The target is a DUF4160 domain-containing protein from Bacteroidota, and the sequence used here may represent just one domain of it.

Target sequence: MPTFYVIDGVKIQLFFRDHNPPHFHAEFAEYKALIRIDDRQVLEGKLPKNKQKKILTWAKEHQEELMEIWLELQMTDED

The binder is an antibody Fv with a heavy and a light chain, starting from: VH: QVQLKESGPGLVAPSQSLSITCTVSGFSLTIYGVNWIRQPPGKGLEWLGMIGGAGFTSYNSALKSRLSITKDNSKSQVFLKMNSLQTDDTARYYCAREEKIDEDDESIAYWGQGTLVTVSA VL: DIQMTQTTSSLSASLGDRVTISCRASHDINGYVNWYQQKPDGTLKLLIYYSSKLYSGVPSRFSGSGSGTDYSLTISNLEQEDVATYFCQQDDILPYTFGGGTKLEIK

The two are predicted to dock like this:
């Protein structure tokens, strides 16, 4: 699991060759969410709201960084 | 405009299965999740579950063993299936979508009109 | 699961009155309460979100307040169109849960 950040106990993960649109995964205890990078739309799931609010605020401030990681993770490695 | 509309069987016999279709327009099911909520006649609202844009499901644990939520993104349809119906499953069934109201908050704001399902011998 | 309780199941008031509908959560839900209006035909509309914020297009005579476990919806200057059942709902944690509803009638 490629965790890139931990924000207030929430794991922020981005995966190789994940499906569009560009998104990250957020995990806290048994809760999971998928959040679109460009506008922070929650695509899947739900975190407890106090955690989700912090993640969405953080993700707005780090939008360009998250997009750069996403784009690098969609690139194909050579042998 | 965002719209959701439920279509169901009306009358179903006990022990049979319920299938309801939610047809949506004005948004993509690949992005927005859809919630299912029911209301028995004269009673309150009960959240049944949801399916997200990527197809993940969450279910109310009280009903999880009998529920299945699926979708067809290309047809803009979400499906609710409930097995082993009993008379107390008689209710108006709604599909609903959250709206991102504030930058960091969302609430269910779009509701279908609901479809009545009666479970009777 | 978080239980939402509306102890008043029905209310009768006059046009122009001010009414308050109460809702209690079994756990602190940090202000994450929505209020819904259900018209007699079954149509549901969001009125208030995050305990006190007015949803777009909702008349300003509707207001919400509360914190922790105790929340309320206030309707000022009642109009005939306000005949409906009102539900609180928490959306802090899944599963979403609703109060039992308060039916408002105009005498």
């Amino acid at each position: 699991m490629p965790t890139f950040y931990v924000i207030d106990g929430v794991k922020i993960q981005l995966f190789f060759r994940d499906h569009n649109p560009p998104h990250f995964h957020a995990e806290f205890a048994e809760y999971k969410a998928l959040i679109r990078i460009d506008d922070r739309q929650v695509l899947e799931g739900k975190l407890p709201k106090n955690k989700q609010k912090k993640i969405l605020t953080w993700a707005k401030e780090h939008q360009e960084e998250l997009m750069e990681i996403w784009l690098e993770l969609q690139m194909t490695d050579e042998d | 405009q965002v719209q959701l509309k439920e279509s169901g069987p009306g009358l179903v016999a006990p022990s049979q299965s319920l299938s309801i279709t939610c047809t949506v327009s004005g948004f993509s099911l690949t992005i927005y999740g859809v919630n299912w909520i029911r209301q028995p006649p004269g009673k309150g609202l009960e959240w049944l579950g949801m399916i997200g844009g990527a197809g993940f499901t969450s279910y109310n644990s009280a009903l999880k063993s009998r529920l299945s939520i699926t979708k067809d993104n290309s047809k803009s349809q979400v499906f609710l299936k409930m097995n082993s119906l009993q008379t107390d499953d008689t209710a108006r069934y709604y599909c609903a979508r959250e709206e991102k109201i504030d930058e960091d908050d969302e609430s269910i704001a779009y509701w279908g009109q609901g479809t009545l399902v009666t479970v009777s011998a | 699961d978080i239980q939402m309780t509306q102890t008043t199941s029905s209310l009768s008031a006059s046009l122009g009155d001010r009414v308050t509908i109460s809702c209690r959560a079994s756990h602190d839900i940090n202000g994450y309460v929505n209020w819904y209006q259900q018209k007699p035909d079954g149509t549901l509309k969001l009125l208030i979100y995050y305990s006190s914020k007015l949803y777009s297009g909702v008349p300003s005579r509707f207001s919400g307040s509360g914190s922790g476990t105790d929340y309320s919806l206030t309707i000022s200057n009642l109009e005939q169109e306000d005949v409906a059942t009102y539900f609180c709902q928490q959306d802090d944690i899944l599963p979403y849960t609703f109060g039992g509803g308060t039916k408002l009638e105009i005498k």

The site on the target comprises strand residue Y31, the loop from L43 to P48, and helical residues between K49 and K60. Numbering is sequential along each chain rather than by an antibody scheme. All structures and effects on binding are computational predictions, not laboratory measurements. Each mutant is built on the best design so far, called the template.

## Mutant 1: heavy E103P

After heavy E103P, the predicted affinity for the target is higher. The starting design cannot be placed reliably on the target, whereas the mutant settles with this CDR-H3 proline just grazing target L56. So slight a contact does not explain the gain, which may instead reflect a stiffer loop. The mutant becomes the template.

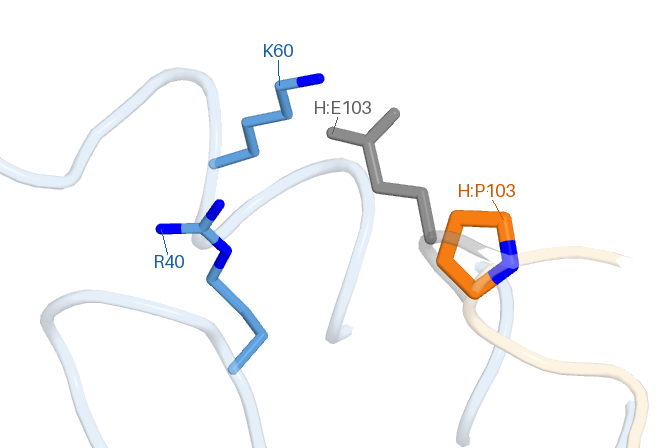
Heavy E103P with target R40 and K60, showing the old side chain in gray, the new one in orange and target residues in blue. These views use one predicted model apiece and draw its polar contacts as dashes; the text follows the consensus of the predictions, so the two can differ.

## Mutant 2: heavy F56H, light N30D

Introduced together, heavy F56H and light N30D compromise the predicted affinity. In the template, heavy F56 in CDR-H2 lies against target E44 and G45, and light N30 in CDR-L1 rests on target N50. The mutant has no dependable binding geometry, and neither mutation can be blamed individually. Both are dropped.

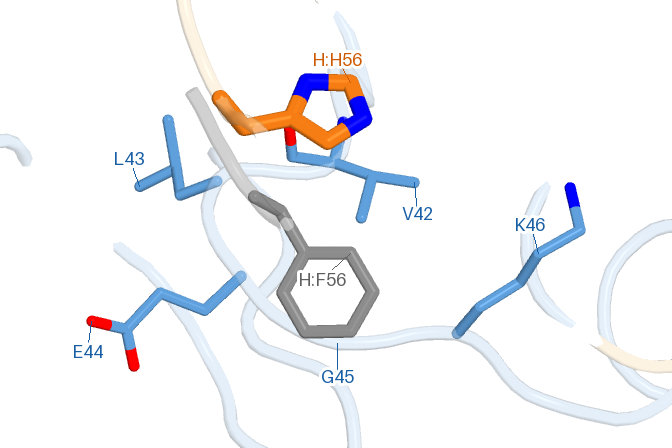
Heavy F56H with target V42 to K46.

## Mutant 3: heavy D105T, light Y32K and Y96M

Relative to the template, heavy D105T with light Y32K and Y96M is predicted to bind far worse. Heavy D105 ordinarily forms a salt bridge with target K49, light Y32 packs against target K49 and N50, and light Y96 hydrogen-bonds to target K46. No convincing complex remains, plausibly because both target lysines lose partners while a new positive charge arrives nearby. The template is unchanged.

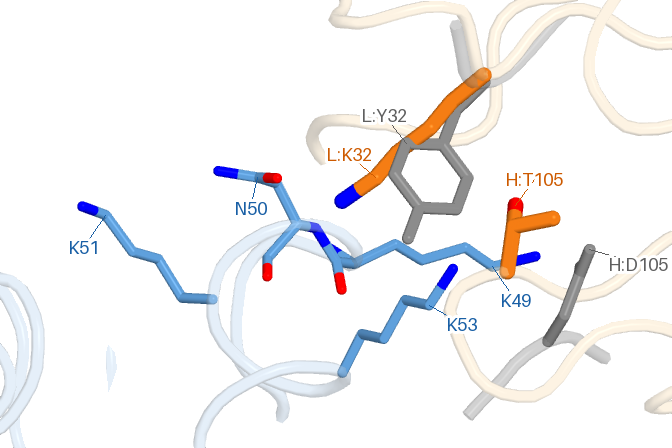
Light Y32K and heavy D105T laid onto the template's pose, with target K49, N50, K51 and K53.

## Mutant 4: light N30D and D92N

After light N30D and D92N, the computed affinity is higher. Light D30 still rests on target N50. In CDR-L3, light N92 keeps the aspartate's main-chain hydrogen bond with target K49, along with its bonds to the backbone of target K49 and N50. The unchanged contacts leave the gain unexplained, although a neutral amide may suit this stretch of backbone better than a carboxylate. Both mutations enter the template.

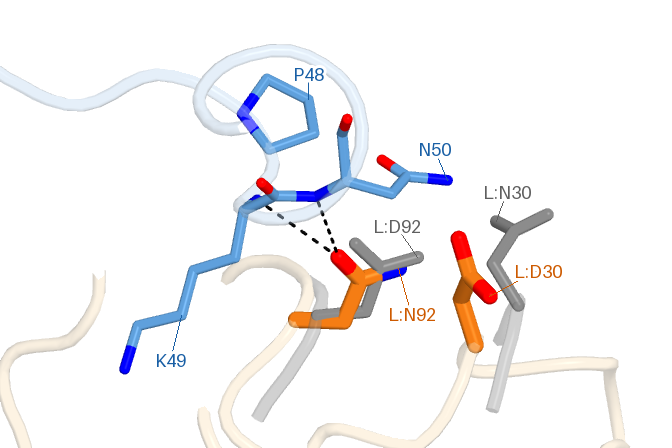
Light D92N and N30D with target P48, K49 and N50.

## Mutant 5: heavy G52R and E98W, light D91E

Introducing heavy G52R and E98W with light D91E severely compromises the modelled affinity. In the template, heavy G52 only brushes target E44, but heavy E98 and light D91 form salt bridges with target K46 and K49, respectively. The mutant cannot be positioned with confidence. Tryptophan removes one charge pair, the longer glutamate may distort the other, and arginine may crowd the space beside the target loop. None is kept.

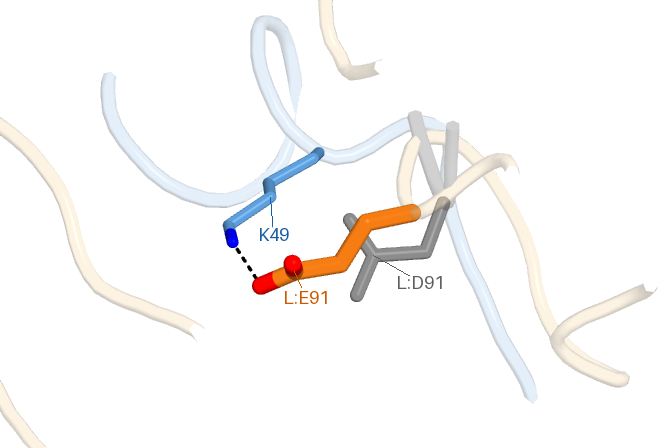
Light D91E with target K49.

## Mutant 6: heavy F56R, light N92D

Against the template, heavy F56R with light N92D is expected to bind far worse. Heavy F56 packs against target E44 and hydrogen-bonds to it through its own backbone, while light N92 holds the backbone of target K49 and N50. The mutant's placement is uncertain. Arginine may be unwelcome near target K46, and the reversion may undo part of the earlier gain, but the effects are not separated. The template stands.

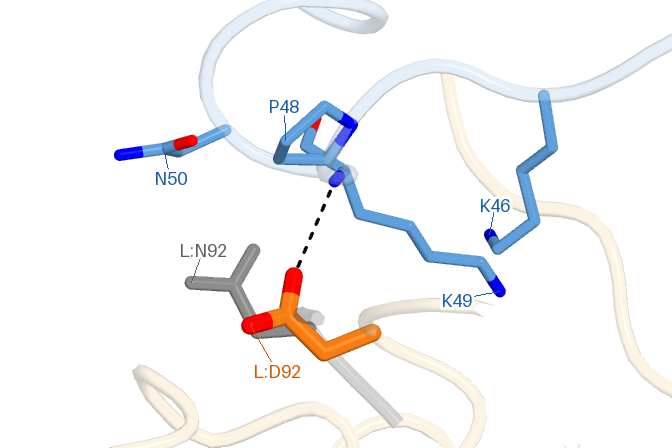
Light N92D with target K46, P48, K49 and N50.

## Mutant 7: heavy G53Y

After heavy G53Y, the predicted affinity is about the same. The CDR-H2 glycine scarcely reaches target E44, whereas tyrosine lies against target Q41 and hydrogen-bonds to the backbone of target V42. Among other adjustments, heavy A54 trades target E44 for L43, and heavy M50 leaves target K46. Gains and losses appear to cancel, and the mutation is not retained.

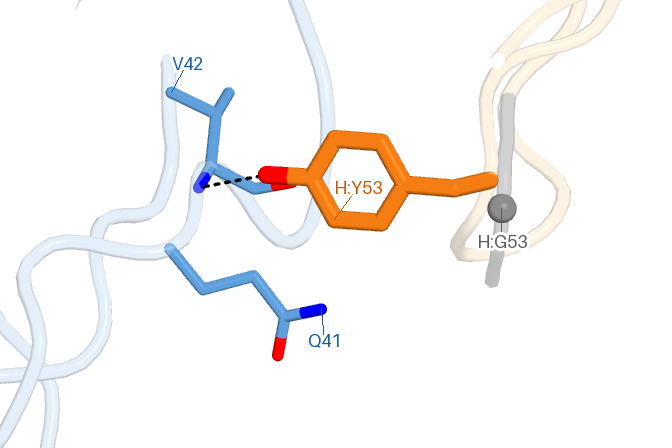
Heavy G53Y with target Q41 and V42, the old binder laid onto the new pose.

## Mutant 8: heavy A54K, light D30A and Y50E

Combined in the binder, heavy A54K with light D30A and Y50E reduces the computed affinity. Heavy A54 packs on target E44 and bonds to it through its backbone, but the lysine merely skims target Q41. Light A30 still meets target N50, and light E50 in CDR-L2 turns a hydrogen bond with target K53 into a salt bridge. However, target K46 loses both its salt bridge to heavy E98 and its packing with heavy M50, which may outweigh the new charge pair. All three are dropped.

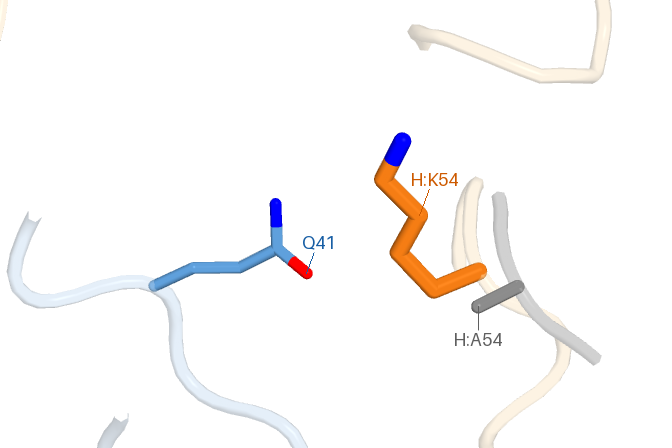
Heavy A54K with target Q41, the old binder laid onto the new pose.

## Mutant 9: light L94D

Compared with the template, light L94D is predicted to be roughly equivalent. The CDR-L3 aspartate preserves the leucine's packing against target K46 and adds a salt bridge to it. Heavy D104 and D105 gain polar contacts with target T57 and K53, but heavy M50 loses target K46 and heavy A54 moves from target E44 to L43. Added charge pairing thus brings no net benefit, and the leucine stays.

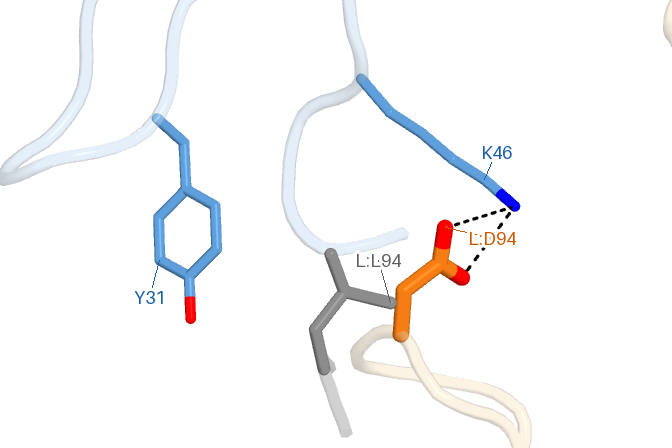
Light L94D with target Y31 and K46.

## Mutant 10: heavy G55N and K100S, light L94Y

After heavy G55N and K100S with light L94Y, the modelled affinity is lower. In the template, heavy G55 has only marginal contact with target E44, as does heavy K100 with target Q41 and V42, while light L94 sits against target K46. The mutant yields no reliable complex. The tyrosine may be too bulky, or CDR-H2 may need the flexible glycine. The template is kept.

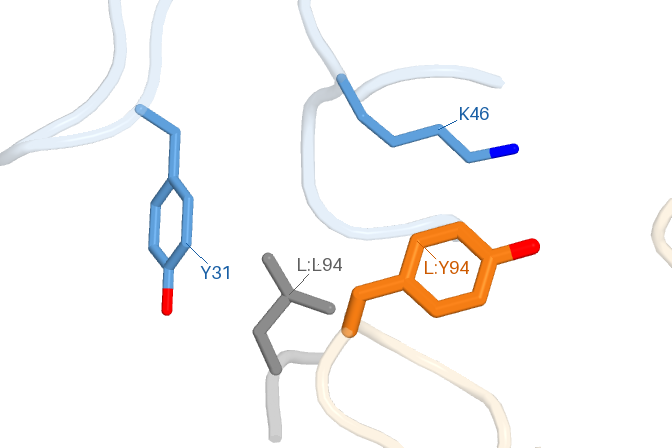
Light L94Y with target Y31 and K46.

## Mutant 11: light D30R

Introduced alone, light D30R greatly compromises the predicted affinity. The aspartate rests on target N50, and with arginine the binder no longer adopts a well-defined position. A long, positive side chain is probably a poor match for a helix that presents target K49, K51 and K53. Light D30 remains.

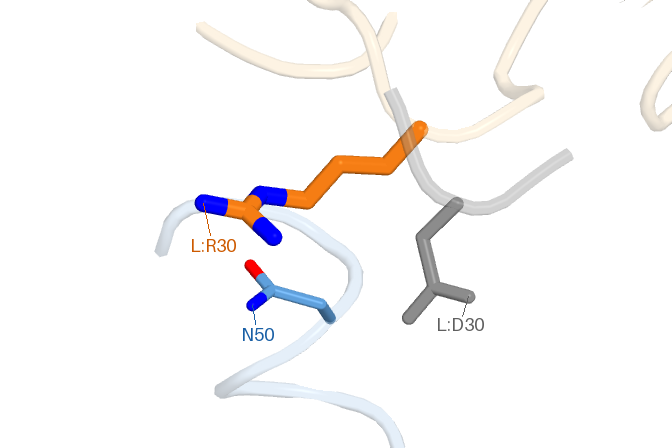
Light D30R with target N50.

## Mutant 12: light I93V

Relative to the template, light I93V is expected to bind better. Both side chains pack against target P48, but with valine, light N92 gains packing on target N50 and light L94 on target Y31. Trimming one methyl group may let CDR-L3 sit closer to the target. The mutation is carried forward.

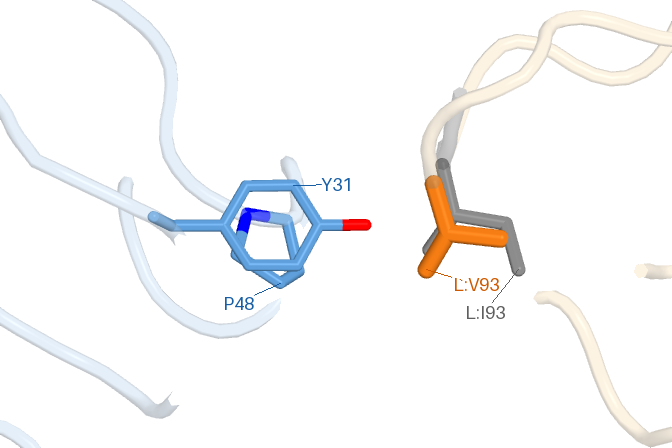
Light I93V with target Y31 and P48.

## Mutant 13: heavy G52N and F56Y, light D91T and L94G

After heavy G52N and F56Y with light D91T and L94G, the computed affinity is far lower. Both heavy positions adjoin target E44 in the template. Threonine cannot reproduce the salt bridge from light D91 to target K49, and glycine lacks the side chain that light L94 lays against target Y31 and K46. No trustworthy pose emerges, and any of the four may contribute. None is retained.

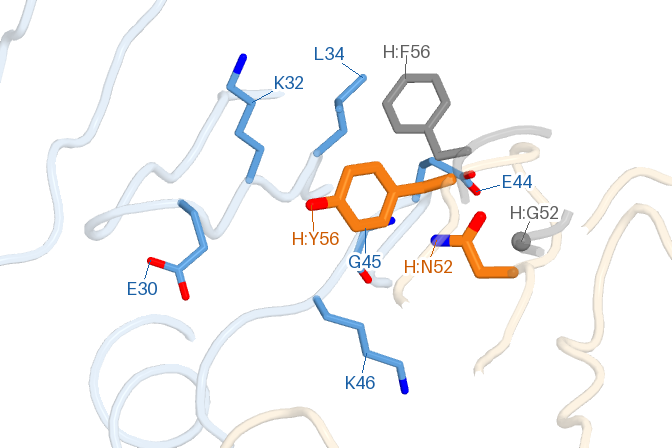
Heavy F56Y and G52N laid onto the template's pose, with target E30, K32, L34 and E44 to K46.

## Mutant 14: heavy F56N, P103E, D104F and S107T

Introduced together, heavy F56N, P103E, D104F and S107T improve the predicted affinity. The pose shifts, and CDR-H3 engages the target helix more fully. Where heavy P103 and D104 make only glancing contacts, heavy E103 forms a salt bridge with target K60, and heavy F104 packs against target R40, L56, T57 and K60. Heavy T107 lacks steady contact, where serine brushes target K49. Heavy N56 gives up target E44 for L43 and the backbone of V42.

Covering target L56 with an aromatic ring is a plausible source of the gain, although no mutant isolates it. The return of heavy E103 suggests that its value depends on its neighbours. All four mutations enter the template.

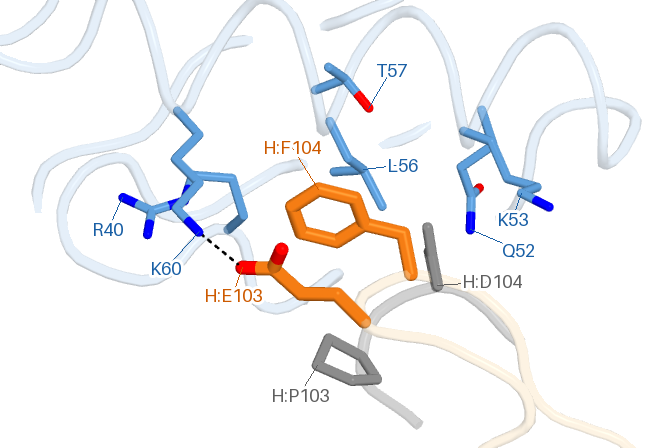
Heavy D104F and P103E with target R40, Q52, K53, L56, T57 and K60.

## Mutant 15: heavy N56D, E99D and I101V

Against the template, heavy N56D with E99D and I101V is predicted to bind better. The pose shifts again, as heavy D56 leaves target V42 and L43 to pack on target E44 and hydrogen-bond to the backbone of target G45. Heavy M50 and E98 regain target K46, while heavy D102 loses a salt bridge with target K53. Heavy positions 99 and 101 make no lasting contact before or after, but could shape CDR-H3. The renewed hold on the target loop may account for the gain, and all three are kept.

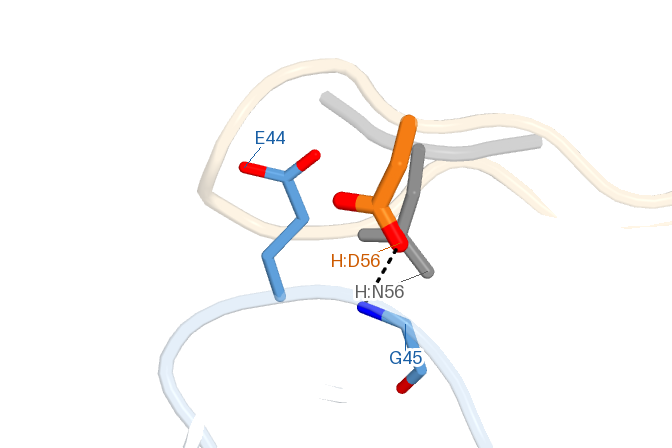
Heavy N56D with target E44 and G45, the old binder laid onto the new pose.

## Mutant 16: light D30V and N92K

After light D30V and N92K, the expected affinity is far lower. Both template residues lie against target N50, and light N92 also bonds to the backbone of target K49 and N50. The mutant finds no reliable placement. Lysine probably cannot mimic the amide and adds positive charge beside target K49, though valine may also contribute. Both are dropped.

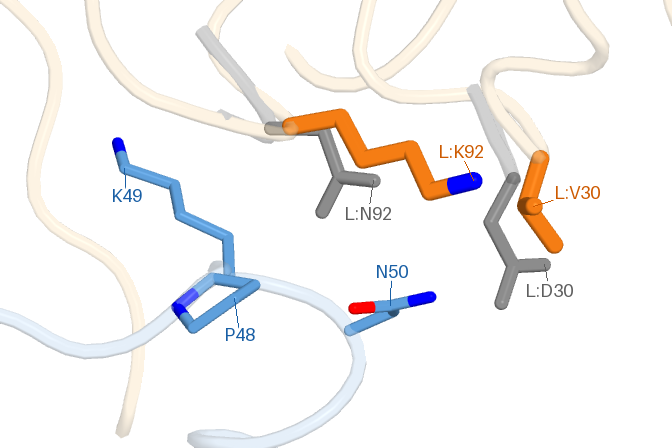
Light N92K and D30V laid onto the template's pose, with target P48, K49 and N50.

## Mutant 17: heavy A54H

Introduced into the binder, heavy A54H lowers the modelled affinity. Alanine sits against target E44, whereas histidine packs on and hydrogen-bonds to target Q41. Meanwhile, heavy D56 loses target E44 and G45, and heavy M50 loses target K46. The larger side chain seems to draw CDR-H2 away from the target loop, and the alanine stays.

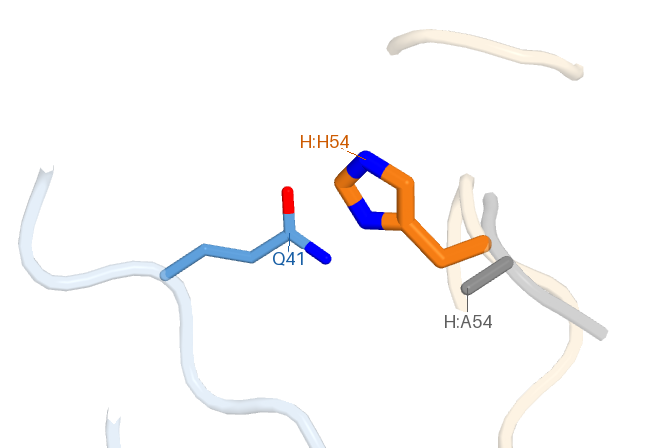
Heavy A54H with target Q41, the old binder laid onto the new pose.

## Final design

Mutant 15 is the best design overall, with a confidently modelled interface and far better predicted binding than the start. It carries heavy F56D, E99D, I101V, D104F and S107T, and light N30D, D92N and I93V.

Final sequence: VH: QVQLKESGPGLVAPSQSLSITCTVSGFSLTIYGVNWIRQPPGKGLEWLGMIGGAGDTSYNSALKSRLSITKDNSKSQVFLKMNSLQTDDTARYYCAREDKVDEFDETIAYWGQGTLVTVSA VL: DIQMTQTTSSLSASLGDRVTISCRASHDIDGYVNWYQQKPDGTLKLLIYYSSKLYSGVPSRFSGSGSGTDYSLTISNLEQEDVATYFCQQDNVLPYTFGGGTKLEIK

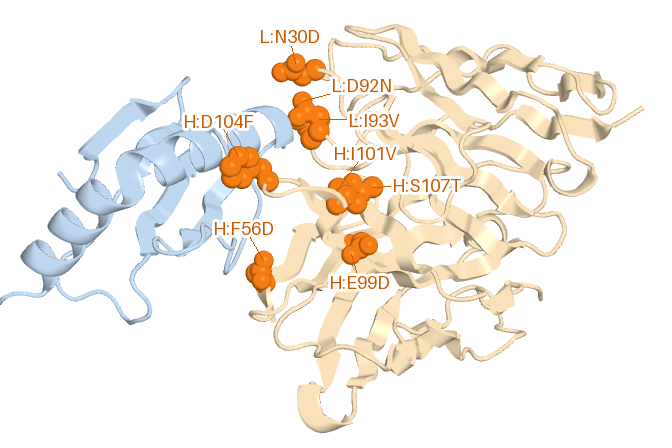
The final complex, with the target in pale blue, the binder in pale orange and side chains that differ from the start as orange spheres.

## What the predictions favor

The predictions favor a binder that surrounds target K46 and K49 with acids and packing side chains. Target K46 pairs with heavy E98, supported by heavy M50 and light L94 and Y96. Target K49 pairs with heavy D105 and light D91, while light Y32 and the amide of light N92 hold its backbone. Nearby, valine is preferred to isoleucine at light 93, against target P48.

Along the target loop, small residues such as heavy A54 and D56 fare best. Along the helix, the favored combination sets aromatic heavy F104 on target L56 and T57, and acidic heavy E103 at target K60. Support for heavy D56, E103 and F104 comes only from combined mutations.

The clearest thing to avoid is arginine at light 30. Mutants that add positive charge at light 32 or 92 or heavy 54 or 56, or that remove the acids pairing with target K46 and K49, also fare poorly, though always alongside other changes. New contacts bring no predicted benefit when they mainly trade away the hold on target E44 to K46, as with bulky side chains at heavy 53 or 54.